# Shaping a minibinder against a biotin-requiring enzyme

The target is a biotin-requiring enzyme from Peptoniphilus.

Target sequence: MKSPLPGRIEEIRFKNGERVEEGSVVLILESMKMSIPLSAEKSGRIRYFVEDQEAVLRGEKLFIIEA

Starting binder sequence: SRIVRLVSIAVSYALRGDFGRMEEYIQKTRRAVRDPLLLQIITTFLYRVAEMVGEGEPGDAIEVSEEFMPWLREVLEEMANQ

Predicted structure:
Amino acid sequence: MKSPLPGRIEEIRFKNGERVEEGSVVLILESMKMSIPLSAEKSGRIRYFVEDQEAVLRGEKLFIIEA
Amino acid sequence: SRIVRLVSIAVSYALRGDFGRMEEYIQKTRRAVRDPLLLQIITTFLYRVAEMVGEGEPGDAIEVSEEFMPWLREVLEEMANQ
Repeated sequence: MKSPLPGRIEEIRFKNGERVEEGSVVLILESMKMSIPLSAEKSGRIRYFVEDQEAVLRGEKLFIIEA
Repeated sequence: SRIVRLVSIAVSYALRGDFGRMEEYIQKTRRAVRDPLLLQIITTFLYRVAEMVGEGEPGDAIEVSEEFMPWLREVLEEMANQ
């Protein structure tokens, strides 16, 4: 998933390689004084490309879900 | 666009403290927005505006709205060109 907004990673909820279920909140993005939970679109193993508290641009790759 | 108009009206009611009318326009927006992530961001924004107004921070609510609406217009234009 790519970031829909410029912002900051408020929270990373899993570890790389961990299994997640579809619909699970996998990170919180802070943007424009809002906390936006981003969810897994499918079940699988998560891999993050960003770290906790990292500043991100709109369109920056945040994570993927691998089968 | 219709979505920008609906969201602008919801913001207007939220800034006036008319949360009942704001809620009506949130529901109209839910019916108009097909993308689940976009809908989540819009509703998070609208409830956050209402929260700031209810906390006595209408200046912050206005500032966030002025930042959000240009982003929304841009996203909707991009989606329309795809």

Every structure and outcome here is a computed prediction, not a laboratory measurement.

## The contacts around target P4 and R58

The first candidate makes two swaps in the binder, L37Y and E78A. In the starting design, our initial reference, L37 rests against target P4 and E78 forms a salt bridge with target R58. Predicted binding is far weaker. No reliable bound arrangement emerges, so we cannot separate the effects of the bulkier ring and the missing charge.

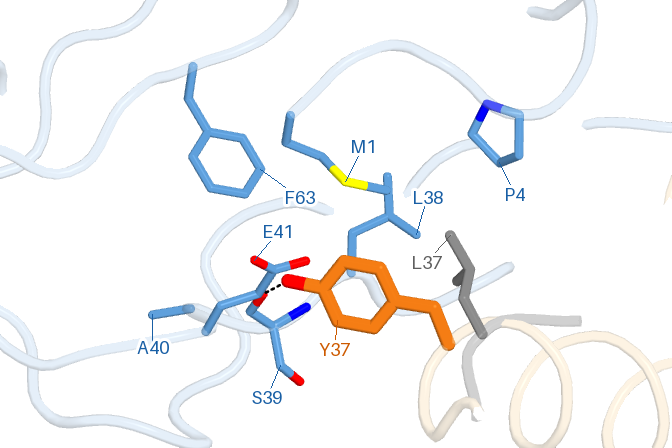
L37Y near target P4 and L38, with the old side chain gray, the new one orange and target residues blue. Each close-up shows one of several predicted models, with close polar atoms joined by dashes; a bond that most other predictions lack is treated as absent in the text.

Next, E67P and E74L replace a glutamate lying against target M32 and another paired with target R58. This candidate ranks far lower. P67 still meets the methionine, but L74 only grazes the arginine, and binder W71 loses target M32. The broken salt bridge may contribute, as may proline's tendency to distort a helix.

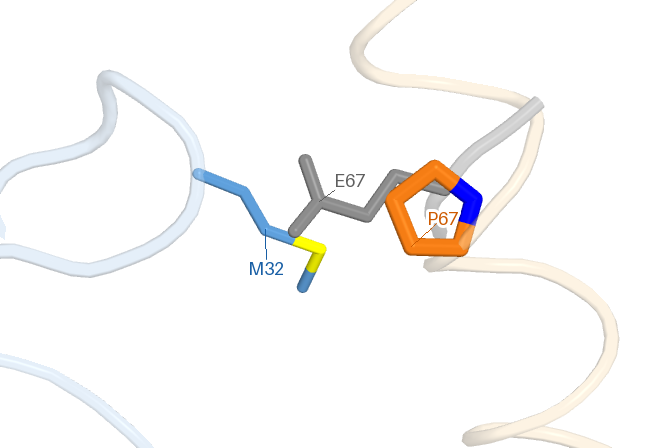
E67P beside target M32.

I41P alters a side chain nestled against target P4 and I36, while E78P alters a charged partner of target R58. The ranking drops steeply, and the binder's placement is uncertain. Proline cannot donate a backbone hydrogen bond, so both contacting helices may suffer.

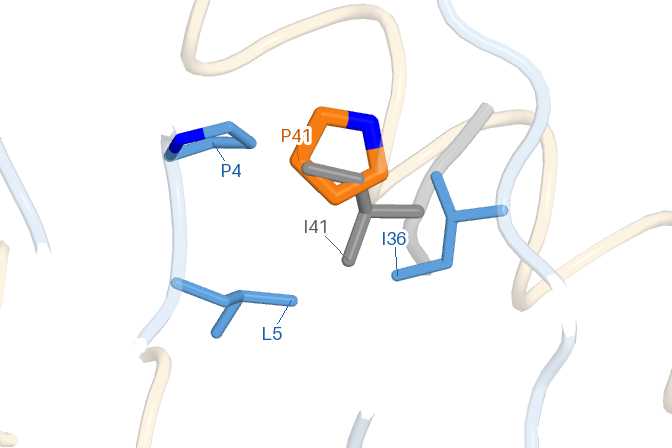
I41P with target P4, L5 and I36.

The same isoleucine changes in I41N, alongside F68V at a ring touching target M32 and M34. Predicted binding is much weaker, with no dependable complex to inspect. Polar asparagine and small valine plausibly cover these nonpolar surfaces less well.

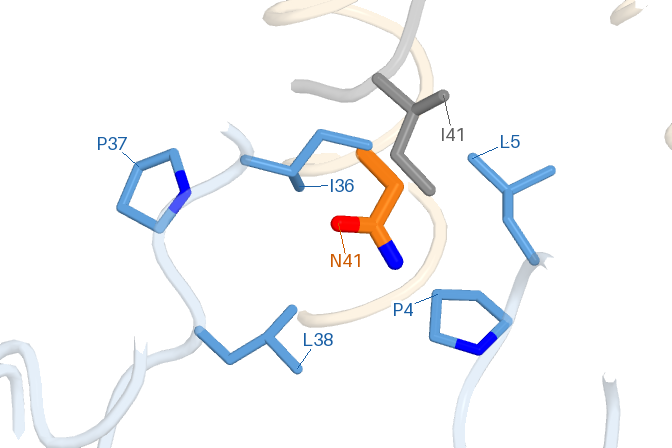
I41N near target P4, L5 and I36.

Binder Q40 hydrogen-bonds to the backbone of target P37, and binder E67 touches target M32. With Q40E and E67D, the candidate ranks far below the reference. Its contacts are unresolved, though glutamate lacks glutamine's hydrogen-bond donor and aspartate has less reach than glutamate. Either could matter.

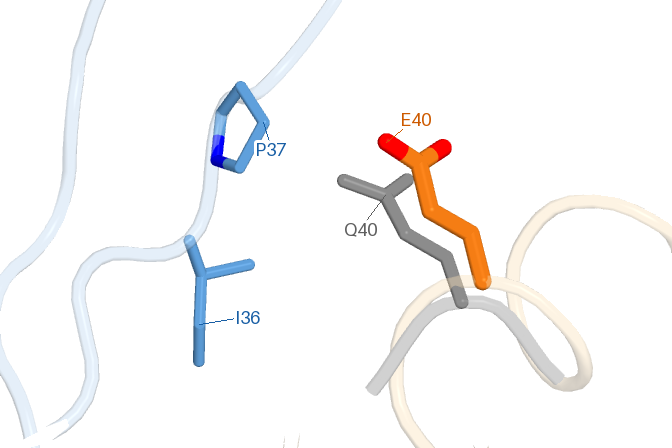
Q40E near target I36 and P37, with the variant laid onto the earlier design's pose.

L37E and E78Y return to the leucine on target P4 and the glutamate paired with target R58. Binding is predicted to be far weaker, and the binder finds no convincing position. Adding charge at a nonpolar contact while removing it from an ion pair may mismatch both sites.

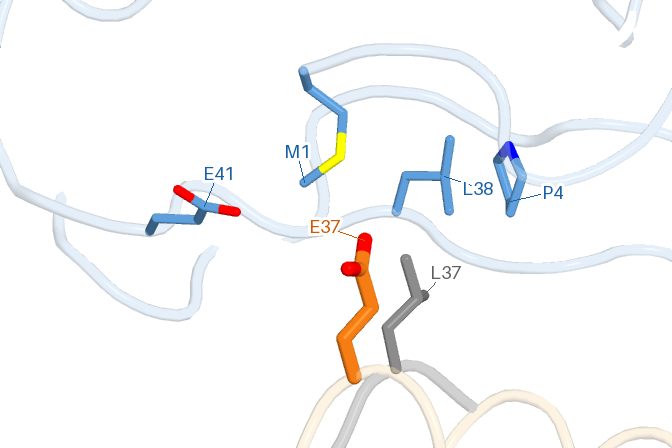
L37E among target M1, P4, L38 and E41.

## The target's M32–K33–M34 stretch and nearby strand

D60E lengthens the binder's salt-bridge partner for target K33, and P70A replaces a proline with no consistent target contact. Predicted binding is stronger, and both swaps enter the reference. E60 keeps the salt bridge and also lies against the lysine, while A70 makes no lasting contact. Binder T44 now reaches target I36, and binder R48 leans on target K33. Extra reach may help, or alanine may steady the fourth helix, but neither swap is tested alone.

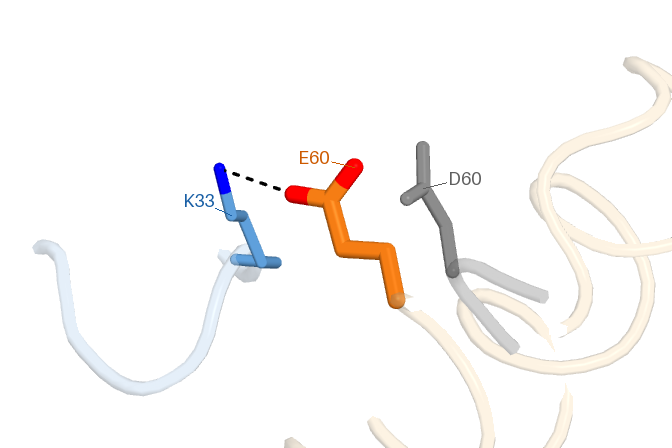
D60E beside target K33.

From this reference, F45L changes a ring on target M34, and E74D shortens a salt-bridge partner of target R58. The pair ranks far lower. L45 retains its contact, but D74 hardly reaches the arginine. Binder R48 and F68 both lose target M34, although V64 gains target M32. A looser fit around that first methionine and the lost ion pair are both plausible costs.

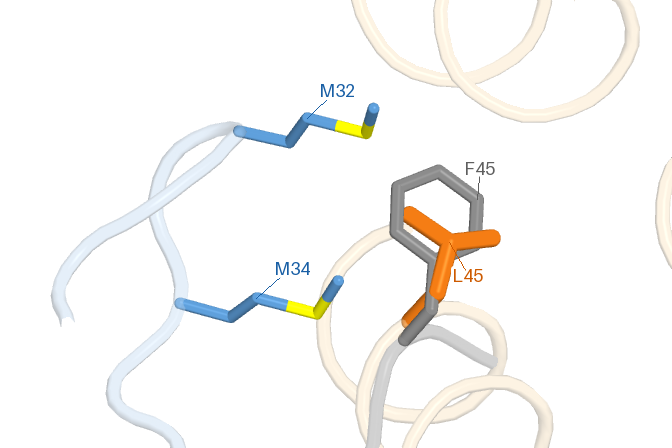
F45L with target M32 and M34.

Q40T and E67M replace the glutamine bonded to target P37 and the glutamate against target M32. Predicted binding weakens sharply. Both new residues touch the same partners, but T40 makes no hydrogen bond, perhaps because it is too short. Packing also shifts: binder V64 and W71 gain target M32 and P4 respectively, while binder I41 and T44 lose target L5 and I36.

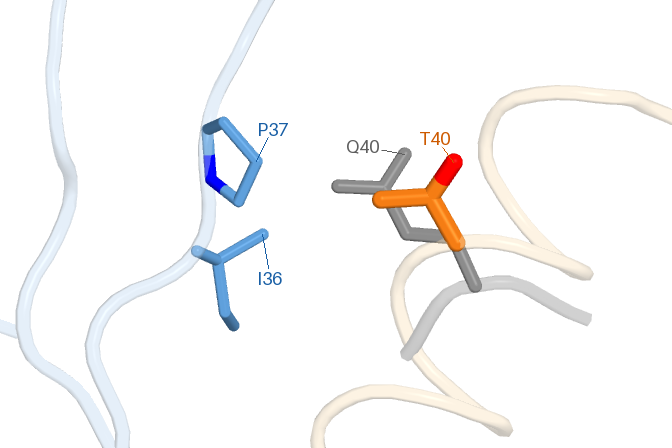
Q40T beside target I36 and P37.

Binder R48 hydrogen-bonds to the backbone of target K33 and lies along target K33 and M34, while binder F68 spans target M32 and M34. Combining R48Q with F68Q gives a far lower rank. No trustworthy complex is predicted, possibly because two glutamines offer the methionines too little nonpolar surface.

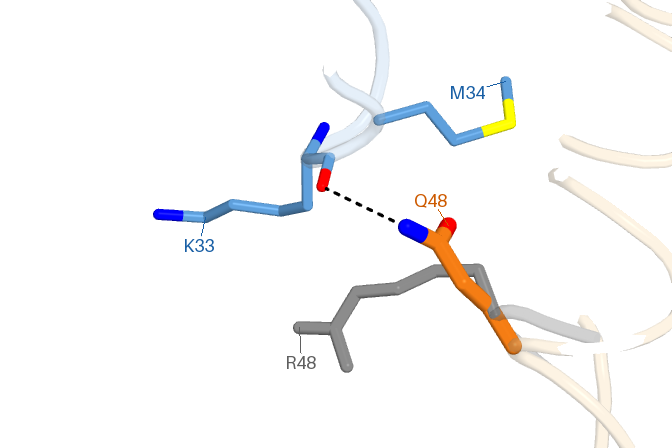
R48Q with target K33 and M34.

Q40I and E74D revisit the hydrogen bond to target P37 and the salt bridge to target R58. Predicted binding is weaker. I40 touches the proline without bonding to it, and D74 only brushes the arginine. Binder W71 gains target R58, while binder T44 loses target I36. The new packing apparently cannot replace two polar links.

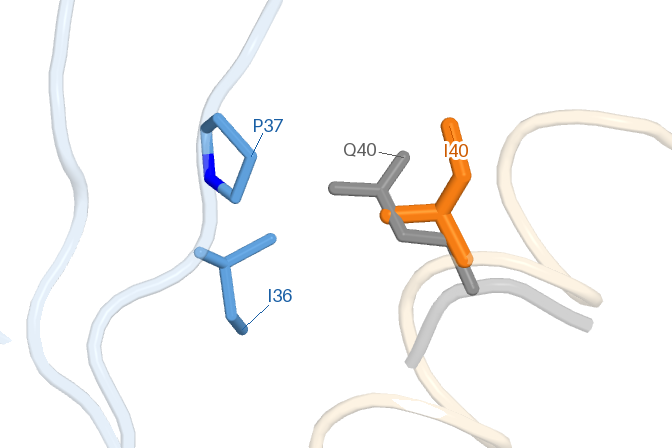
Q40I next to target I36 and P37.

## The binder's nonpolar face and its charged borders

F68W and W71Y exchange one aromatic ring for another at two sites. F68 contacts target M32 and M34, while W71 touches target L5 and M32 and hydrogen-bonds to the backbone of target P4. The candidate ranks far lower and cannot be placed with confidence. This suggests that ring size and shape matter at one or both positions.

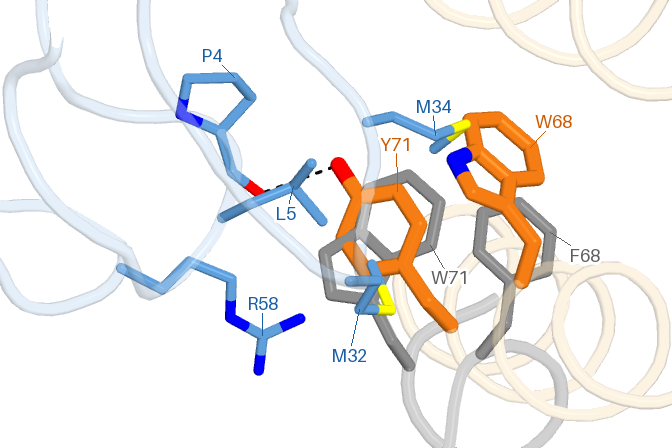
F68W and W71Y among target P4, L5, M32, M34 and R58.

R48V replaces the arginine bonded to the target K33 backbone, and V75S replaces a valine that skims target R58. Predicted binding is much weaker, despite several new contacts. S75 hydrogen-bonds to target R58, and binder I41, V64 and W71 gain target M34, M32 and R58 respectively. V48 still touches target K33 and M34 but loses the backbone bond, which may outweigh those gains.

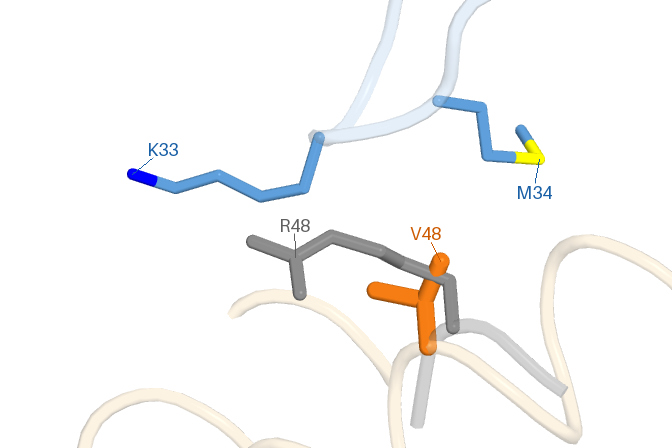
R48V beside target K33 and M34.

I41V trims the side chain against target P4, L5 and I36, while E74L removes a charge paired with target R58. The result ranks far below the reference. V41 keeps its partners and binder W71 adds packing against target P4, but L74 scarcely meets the arginine. The salt bridge is the likelier cost, since every candidate that changes E74 loses it and ranks lower, though always with a second swap.

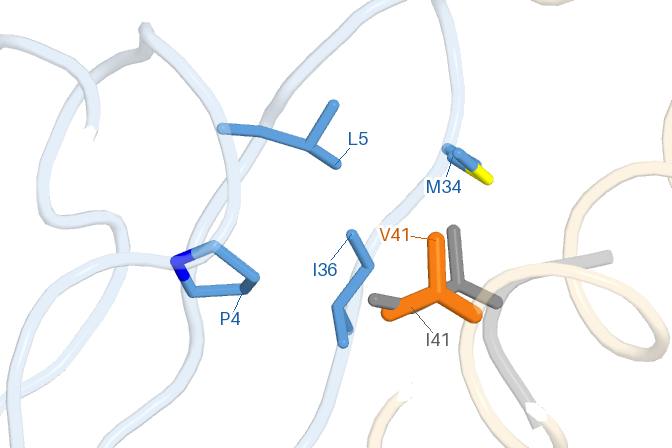
I41V with target P4, L5, M34 and I36.

F45Q and E60W change the ring on target M34 and the salt-bridge partner of target K33. Predicted binding becomes far weaker, leaving the bound arrangement in doubt. The likely difficulty is a polar group facing methionine, a bulky neutral ring facing lysine, or both.

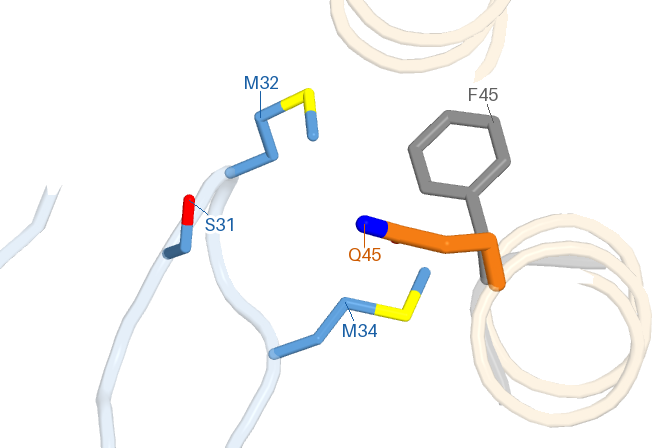
F45Q near target S31, M32 and M34.

P36R replaces a binder proline with no regular target contact, and T44I replaces a threonine against target M34 and I36. This candidate ranks higher, and both swaps are kept. I44 touches the same residues, while R36 has no persistent partner, so the contacts alone do not explain the gain. Isoleucine may suit these nonpolar neighbours better, or removing proline may benefit the third helix.

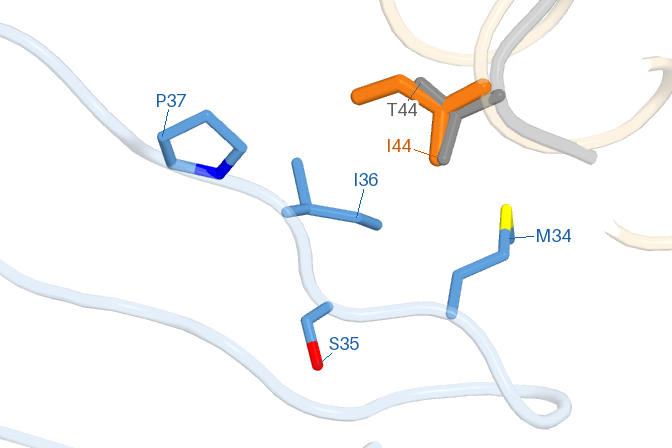
T44I beside target M34, S35, I36 and P37.

## The interface as a whole

The best design carries P36R, T44I, D60E and P70A. It ranks far higher than the start, and its interface is predicted with confidence.

Final binder sequence: SRIVRLVSIAVSYALRGDFGRMEEYIQKTRRAVRDRLLLQIITIFLYRVAEMVGEGEPGEAIEVSEEFMAWLREVLEEMANQ

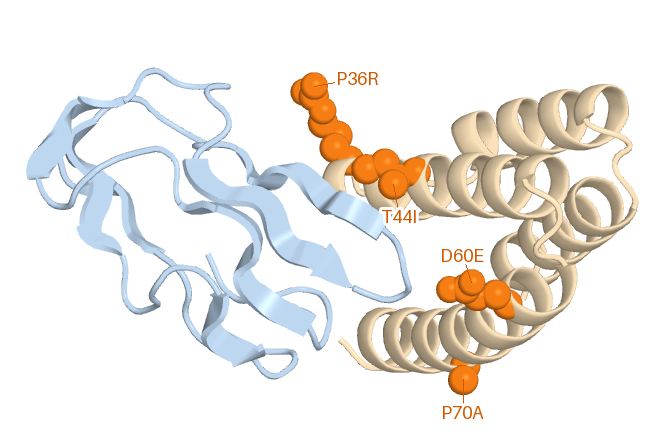
The final complex, with the target pale blue, the binder pale orange and side chains that differ from the start as orange spheres.

The predictions favor a nonpolar face across the binder's third and fourth helices. Aliphatic L37, I41 and I44 together cover target P4, L5, M34 and I36. Aromatic F45, F68 and W71 gather around target M32 and M34, with binder E67 also against the former.

Around that face, they favor side chains that can hydrogen-bond to the target backbone: binder Q40 to target P37, R48 to target K33, and W71 to target P4. They also favor glutamates opposite the positive charges, with binder E60 at target K33 and binder E74 and E78 at target R58.

Because the swaps come in pairs, advice on any single position remains an inference. The predictions argue against adding helical prolines, putting polar residues at binder positions 41, 45 or 68, resizing the aromatic rings, and trading a backbone hydrogen bond or a salt bridge for extra packing.